Designing a minibinder against the endoribonuclease YoeB from the Terrabacteria group

Target sequence: MPYFWSDSAWGDYQYWLSQDKKTLRRVNALLKEISRVGEKPFGKAEILKGTEGLRSVRIDQKNRLVYKVDGDVVRVVSVRGHYSDK

Starting binder sequence: QDYEAEYKRMVKDIVEIGEDGDVELLKEMLDIFTQSTKMPAKEKQKMIKILVKVIKYLLKEAAKQ

A model of the two together, with the target as the first chain:
Amino acid sequence: MPYFWSDSAWGDYQYWLSQDKKTLRRVNALLKEISRVGEKPFGKAEILKGTEGLRSVRIDQKNRLVYKVDGDVVRVVSVRGHYSDK
Amino acid sequence: QDYEAEYKRMVKDIVEIGEDGDVELLKEMLDIFTQSTKMPAKEKQKMIKILVKVIKYLLKEAAKQ
């Protein structure tokens, strides 16, 4: 299942690549699971109401991965920061 | 716009991971990049080729031991 990245999320990915490989590995693992699960329920993910199907899954205590499955595409919205702080 | 600069920075990071011998992280990145549509096709293929080259080198070195 292909990944379509927002500009923000692509920048977040590059940030982890340059600054924190441990966090990068967590992001990679979550994306792989999301791609495998697709539109099916993903127990690690919280559905964000009022957002037209955005889901959030925890990377660590400070960071969440925000995405949407849109047909056969995973739209990656954010892979850095905490949604509740926004 | 600055895809060339972005490409060069990512190549530097990939080489650093290769110097650390982290084959598994490189394989994870290869999977992500092959499925990603953000980069122009030409730069994406260059990144994939570099990832494959570094992975093959590390696997060859591991096999010598």

All structures and outcomes here are computed rather than measured, with each effect resting on how a prediction model scores the interface.

The starting binder is the first template, the design that swaps are made on and compared with. In its second helix, Glu28 hydrogen-bonds to target Asn28 and Phe33 rests against target Trp10. What does Glu28→Gln/Phe33→Tyr do?

Result: The design is predicted to bind far worse. Both new residues keep the old contacts, but binder Glu6 loses its packing against target Gln14, as does binder Met10 against target Trp10. The added tyrosine hydroxyl may disturb the fit nearby, though neither swap is isolated.

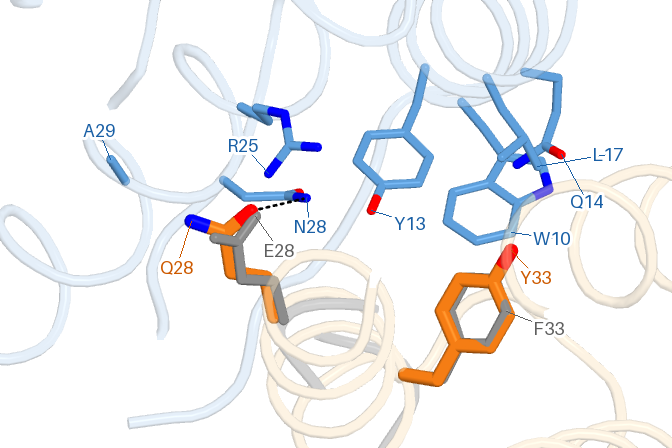
Glu28→Gln/Phe33→Tyr near target Asn28 and Trp10, with old side chains in gray, new ones in orange and target residues in blue. Throughout, dashed lines are the polar contacts of just the one model drawn; the description keeps to bonds found in a majority of the models.

Binder Met29 touches target Leu17, next to binder Glu28 and its bond to target Asn28. How does Glu28→Arg/Met29→Tyr fare?

Result: These swaps are predicted to weaken binding greatly. The binder cannot be placed reliably, so its new contacts are unknown. This face of the helix may lack room for larger side chains.

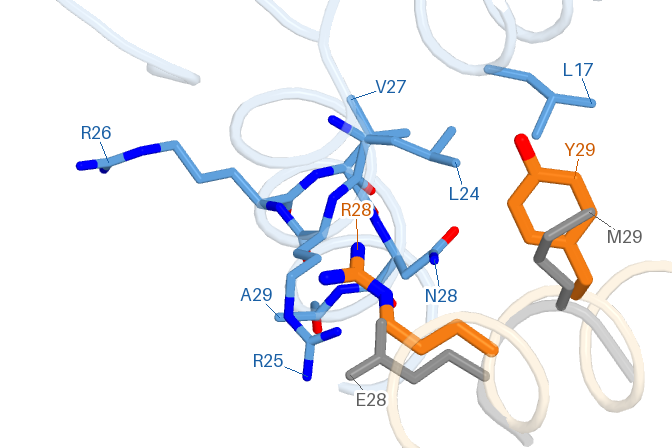
Glu28→Arg/Met29→Tyr overlaid on the template's pose, near target Leu17 and Asn28.

Binder Ile32 lies against target Tyr3, Tyr13 and Leu31, a helical turn from where Glu28 meets target Asn28. What follows from Glu28→Tyr/Ile32→Phe?

Result: The change is computed to be highly unfavorable. No dependable bound structure emerges, perhaps because the aromatic rings crowd the helix away from the target.

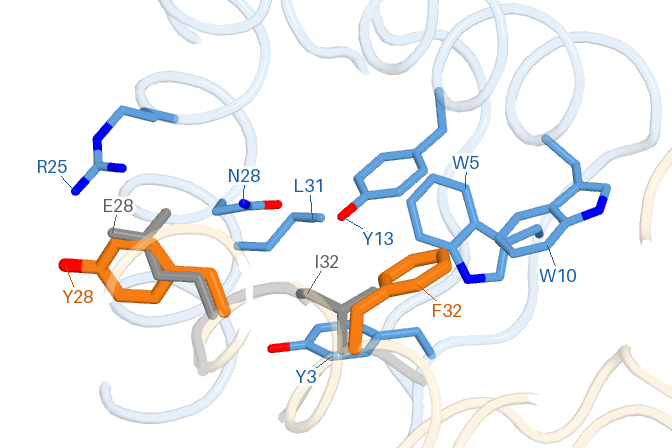
Glu28→Tyr/Ile32→Phe overlaid on the template's pose, with target Tyr3, Tyr13, Asn28 and Leu31.

Binder Gln35 hydrogen-bonds to the backbone of target Met1 and Tyr3 and leans on Tyr3, while binder Met29 touches target Leu17. What is the effect of Met29→Thr/Gln35→Lys?

Result: The pair is predicted to strengthen binding, and this design becomes the template. Thr29 hydrogen-bonds to target Asn28, which loses its bond to binder Glu28. Lys35 keeps the contacts with target Tyr3 but releases Met1, and binder Ile32 gains packing against target Trp5 and Asn28. The smaller threonine may let the helix settle closer.

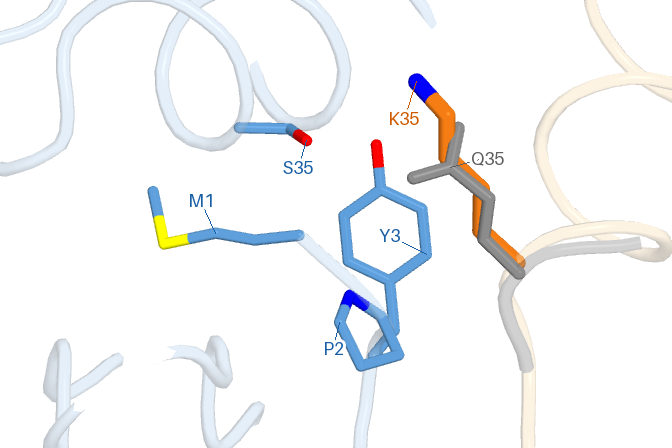
Gln35→Lys beside target Met1, Pro2 and Tyr3.

In the binder's loops, Asp22 forms a salt bridge with target Arg25, and Lys38 forms one with target Asp7 while lying against Trp5 and Trp10. What happens with Asp22→Asn/Lys38→Glu?

Result: The design is inferior by the score. Asn22 only grazes target Arg25, and Glu38 trades the lysine's contacts for packing on target Phe4. Losing the salt bridges is the likely cost, and target Asp7 may repel the new glutamate.

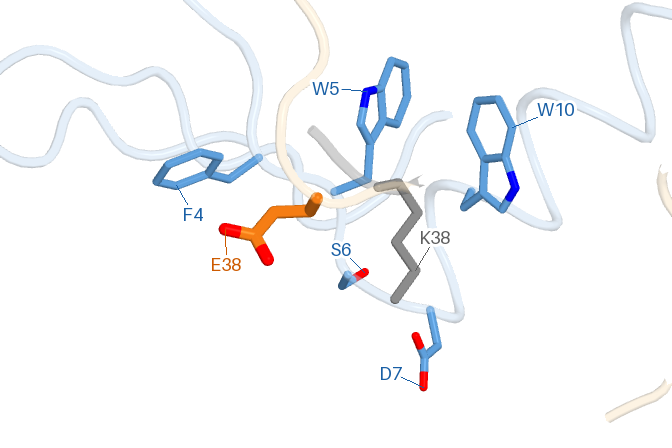
Lys38→Glu with target Phe4, Trp5, Asp7 and Trp10.

Arg9, in the binder's first helix, just brushes target Gln14, whereas Lys38 engages target Trp5, Asp7 and Trp10. How does Arg9→Glu/Lys38→Tyr compare?

Result: Predicted binding is about the same, and the template stays. Glu9 has no lasting target contact. Tyr38 keeps the packing and hydrogen-bonds to target Asp7, which may stand in for the salt bridge. Binder Glu6 loses its contacts and Met10 leaves target Trp10, with no evident net cost.

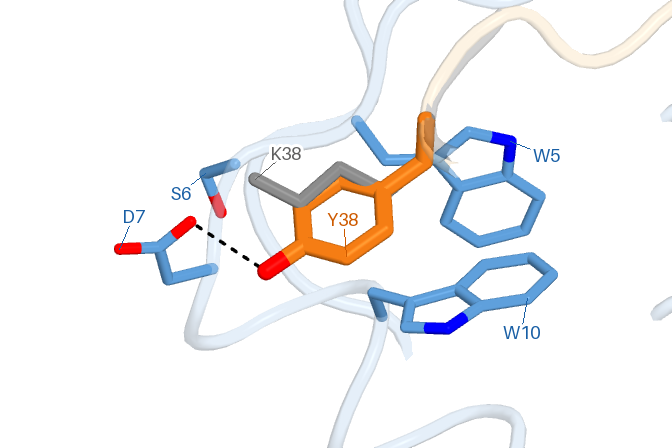
Lys38→Tyr with target Trp5, Asp7 and Trp10.

Binder Glu28 now simply rests on target Asn28, and Ile32 sits among target Tyr3, Trp5, Tyr13, Asn28 and Leu31. What comes of Glu28→Gln/Ile32→Val?

Result: This design is predicted to bind better and becomes the template. The new residues have the same partners as the old, so the contacts do not explain the gain. Valine may fit this largely hydrophobic patch with less strain.

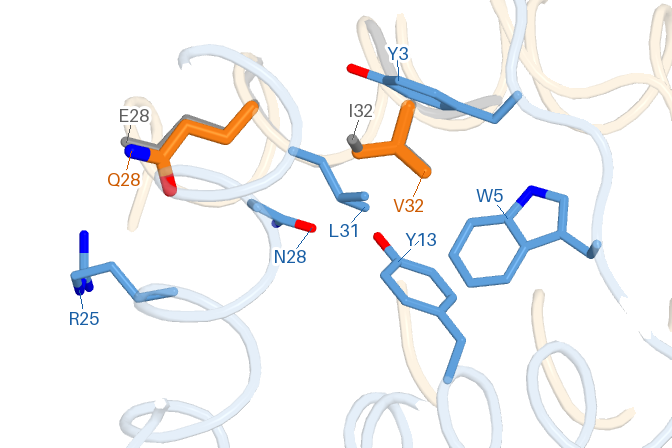
Glu28→Gln/Ile32→Val with target Tyr3, Trp5, Tyr13, Asn28 and Leu31.

Glu43 and Ile50 belong to the binder's third helix, and neither makes lasting contact with the target. What does Glu43→Gln/Ile50→Leu do?

Result: The swaps are predicted to improve binding, and both join the template. Neither new residue engages the target. Elsewhere, binder Glu16 gains a salt bridge to target Lys21 and binder Met10 loses contact with target Trp10. The effect is presumably indirect, perhaps through the way the binder's helices pack together.

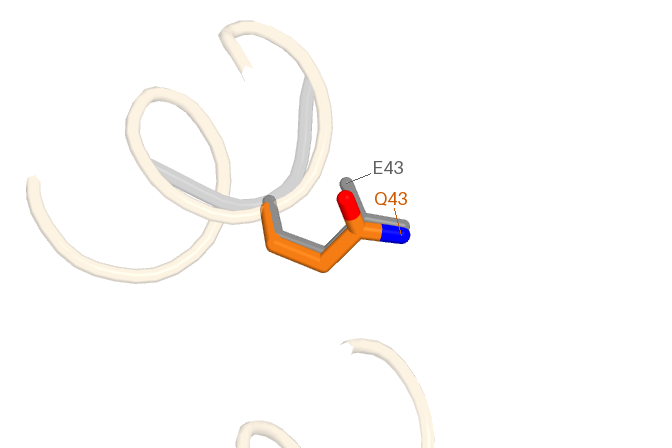
Glu43→Gln, with no target residue near enough to be drawn.

Binder Glu16 now pairs with target Lys21, and Met39, in a binder loop, touches target Trp10. What is expected of Glu16→Gln/Met39→Val?

Result: The change is computed to be unfavorable. Val39 still touches target Trp10, but Gln16 has no stable target partner. The lost salt bridge is a plausible cause, although the shorter valine may also cover the tryptophan less well.

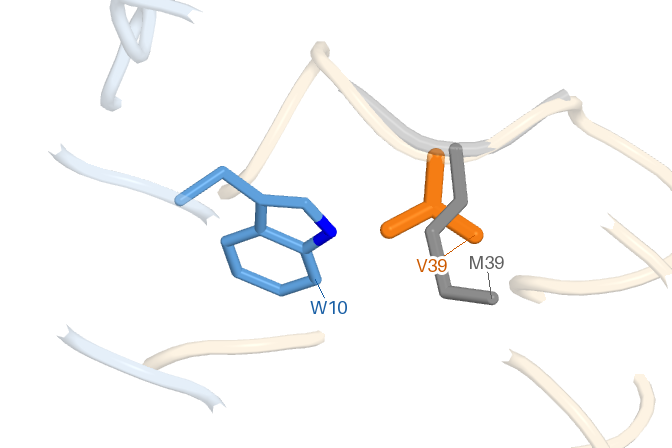
Met39→Val beside target Trp10.

Binder Glu6 hydrogen-bonds to target Trp10 and lies against Gln14, while binder Asp22 pairs with target Arg25. What if both acids are made neutral by Glu6→Gln/Asp22→Gln?

Result: Binding is predicted to weaken sharply. The modelled arrangement is too uncertain to show contacts, but removing the charge opposite target Arg25 may contribute.

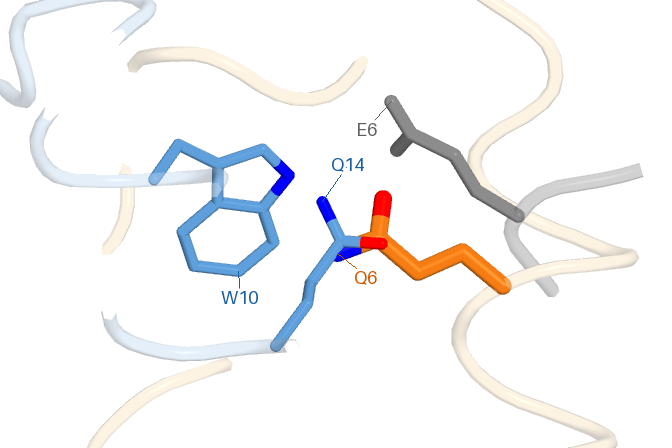
Glu6→Gln overlaid on the template's pose, near target Trp10 and Gln14.

Asp13, in the binder's first helix, touches target Leu17 and Ser18, and binder Met39 touches target Trp10. How does Asp13→Asn/Met39→Arg turn out?

Result: It is far inferior by the score. Asn13 bonds to the backbone of target Leu17, and Arg39 adds a bond to the backbone of target Trp5 and a salt bridge with Asp7. Some new packing also appears. However, binder Glu6 loses its bond to target Trp10, and binder Glu16 and Leu25 let go of target Lys21. The new contacts seem to come at the price of a shifted fit.

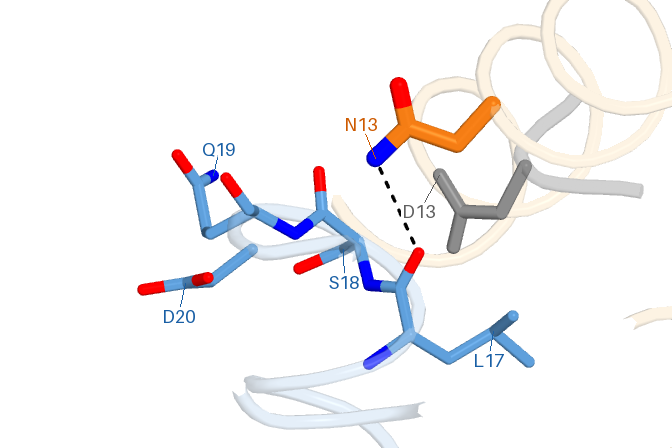
Asp13→Asn beside target Leu17 and Ser18.

Binder Met10 lies across target Gln14 and Leu17, and Ser36, in a binder loop, hydrogen-bonds to target Trp5. What does Met10→Arg/Ser36→Asp bring?

Result: The pair is predicted to impair binding severely. Both positions keep their contacts, with Arg10 adding a hydrogen bond to target Gln14 and Asp36 reaching target Trp10. Yet binder Glu6 loses its contacts and Val32 leaves target Leu31. Burying new charges near these hydrophobic residues may be costly.

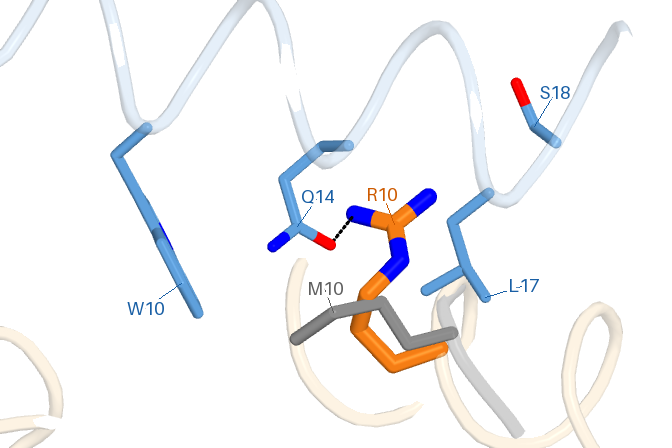
Met10→Arg with target Trp10, Gln14 and Leu17.

Binder Ile17 touches target Lys21, and Leu25, in the second helix, nestles against target Lys21, Leu24 and Arg25. What happens with Ile17→Arg/Leu25→Met?

Result: The design is predicted to bind much worse. Met25 keeps the leucine's partners, but Arg17 hardly reaches target Lys21, possibly because like charges repel. The first helix appears to slide: binder Glu6 moves to target Ser18, and the binder's own Tyr3 takes its place against target Trp10 and Gln14.

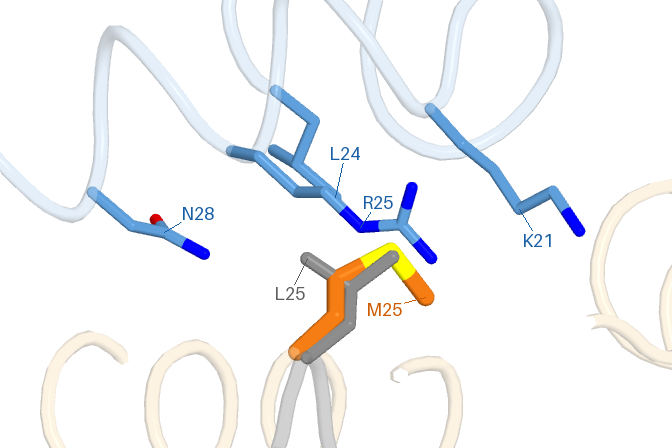
Leu25→Met with target Lys21, Leu24 and Arg25.

Binder Met10 contacts target Gln14 and Leu17, and binder Lys38 contacts target Trp5, Asp7 and Trp10. How does Met10→Lys/Lys38→Phe fare?

Result: It is computed to be strongly unfavorable. Lys10 loses target Leu17, and Phe38 keeps the tryptophans but loses target Asp7. Binder Glu6 also disengages, and Val32 leaves target Asn28. Unlike tyrosine, phenylalanine has no hydroxyl to offer the aspartate, and lysine probably suits the leucine less well than methionine does.

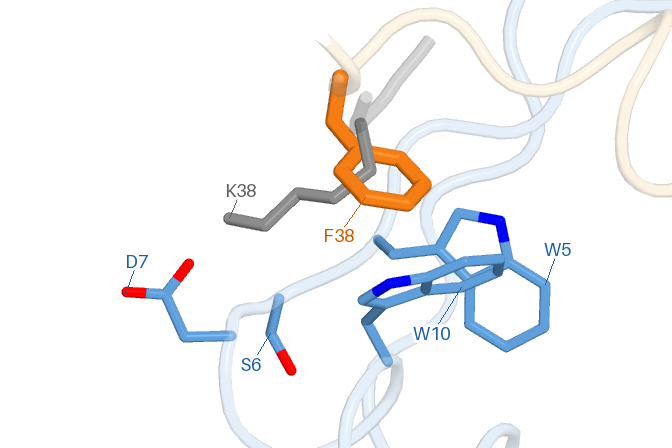
Lys38→Phe with target Trp5, Asp7 and Trp10.

Binder Glu16 and Asp22 form salt bridges with target Lys21 and Arg25, respectively. What is the effect of Glu16→Trp/Asp22→Arg?

Result: These swaps are predicted to weaken binding drastically, and no trustworthy placement is found. Removing both acids and adding a positive charge probably spoils the match with this basic patch.

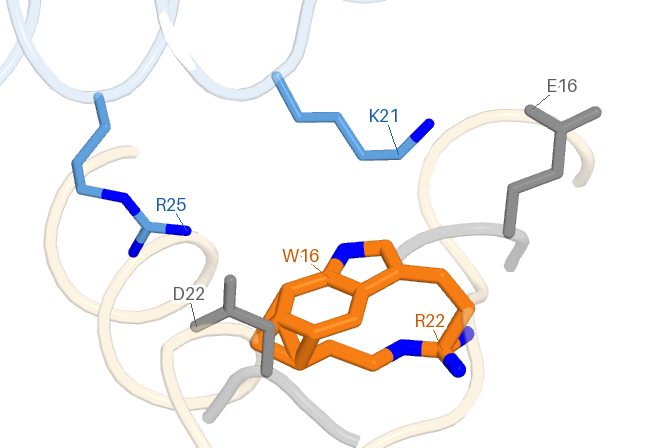
Glu16→Trp/Asp22→Arg overlaid on the template's pose, near target Lys21 and Arg25.

In the binder's first helix, Met10 rests on target Gln14 and Leu17, and Ile14 only skims that leucine. What does Met10→Val/Ile14→Val do?

Result: The design is predicted to bind worse. Val10 retains target Leu17 but not Gln14, and Val14 has no persistent target contact. The shorter side chains probably leave this part of the interface underfilled.

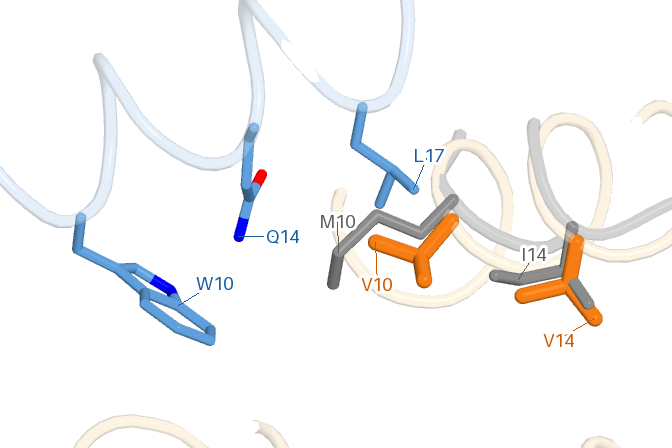
Met10→Val/Ile14→Val with target Trp10, Gln14 and Leu17.

Binder Glu6 bonds to target Trp10 and touches Gln14, and binder Gln28 lies against target Asn28. What follows from Glu6→Gln/Gln28→Glu?

Result: The score is essentially unchanged, so the template is kept. Gln6 hydrogen-bonds to target Trp10 and Gln14, Glu28 still touches target Asn28, and binder Glu16 loses its salt bridge. Position 6 seems not to need a charge, which points to Asp22→Gln as the likelier problem in the earlier Glu6→Gln/Asp22→Gln design, although the present swaps could be offsetting each other.

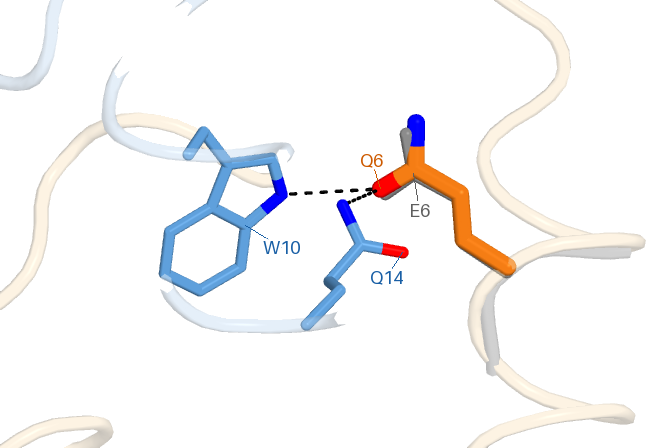
Glu6→Gln beside target Trp10 and Gln14.

Binder Leu25 sits against target Lys21, Leu24 and Arg25, and binder Thr29 bonds to target Asn28. How does Leu25→Gln/Thr29→Gln compare?

Result: The pair is predicted to impair binding. Gln25 hydrogen-bonds to target Arg25 and the backbone of Lys21 but loses Leu24, while Gln29 bonds to target Tyr13 and Asn28. Binder Met10 shifts from target Gln14 to Trp10. The extra hydrogen bonds apparently do not repay the lost hydrophobic packing.

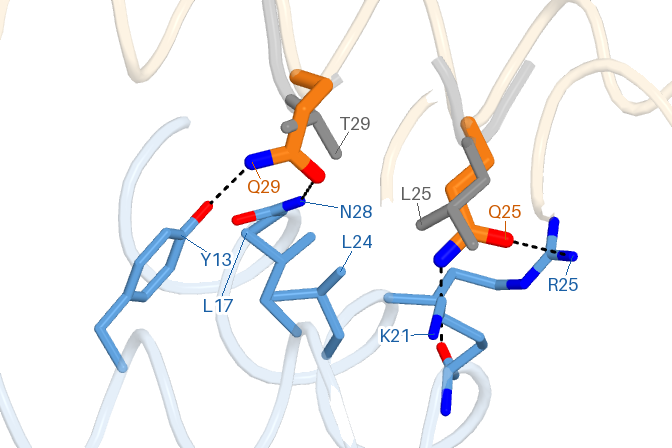
Leu25→Gln/Thr29→Gln with target Tyr13, Lys21, Leu24, Arg25 and Asn28.

Toward opposite ends of the binder's second helix, Leu25 meets target Lys21, Leu24 and Arg25, and Phe33 meets target Trp10. What comes of Leu25→Lys/Phe33→Val?

Result: By the score, this design is greatly inferior, and its position on the target is uncertain. Lysine would bring positive charge to a basic patch, and valine may be too short to reach the tryptophan.

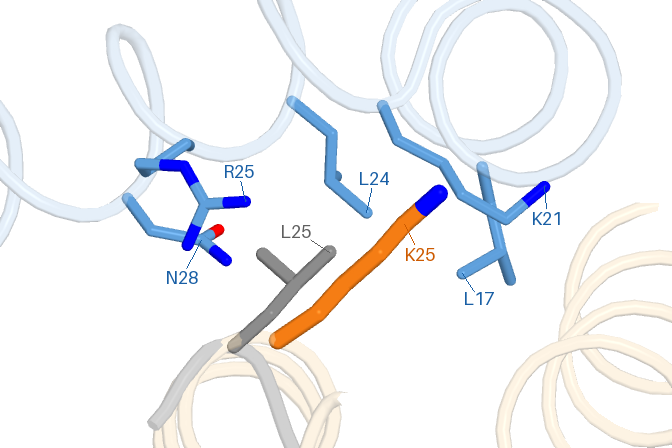
Leu25→Lys overlaid on the template's pose, near target Lys21, Leu24 and Arg25.

The best design overall carries Glu28→Gln/Met29→Thr/Ile32→Val/Gln35→Lys/Glu43→Gln/Ile50→Leu. It is predicted to bind far better than the starting binder, and its interface is modelled with confidence.

Final binder sequence: QDYEAEYKRMVKDIVEIGEDGDVELLKQTLDVFTKSTKMPAKQKQKMIKLLVKVIKYLLKEAAKQ

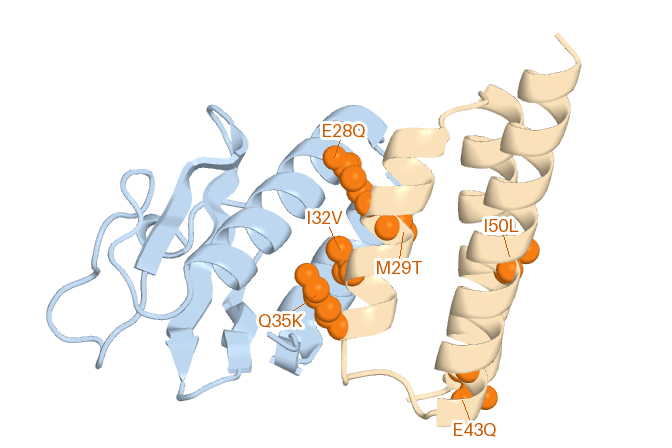
The whole final complex, with the target in pale blue, the binder in pale orange and side chains that differ from the start as orange spheres.

Because the swaps come in pairs, what this target wants at any single position is an inference. The predictions favor a hydrophobic center on the binder: Met10 against target Leu17, Leu25 against target Leu24, a compact Val32 among target Tyr3, Tyr13 and Leu31, and Phe33 and Met39 against target Trp10. Near target Asn28 they favor modest polar side chains, such as binder Gln28 and Thr29. Binder residues 35 and 37 hold the backbone of target Tyr3, and binder Ser36 bonds to target Trp5.

Around that center, the predictions favor acids at binder positions 22 and, less certainly, 16, facing target Arg25 and Lys21. Binder position 6 suits a hydrogen-bond partner for target Trp10, either glutamate or glutamine. Position 38 suits lysine or tyrosine, which can lie along the target's tryptophans and still bond to its Asp7. The predictions disfavor designs with bulky residues at binder positions 28, 29 and 32, positive charges at 10, 17, 22, 25 or 39, or hydrogen bonds gained at the expense of hydrophobic packing.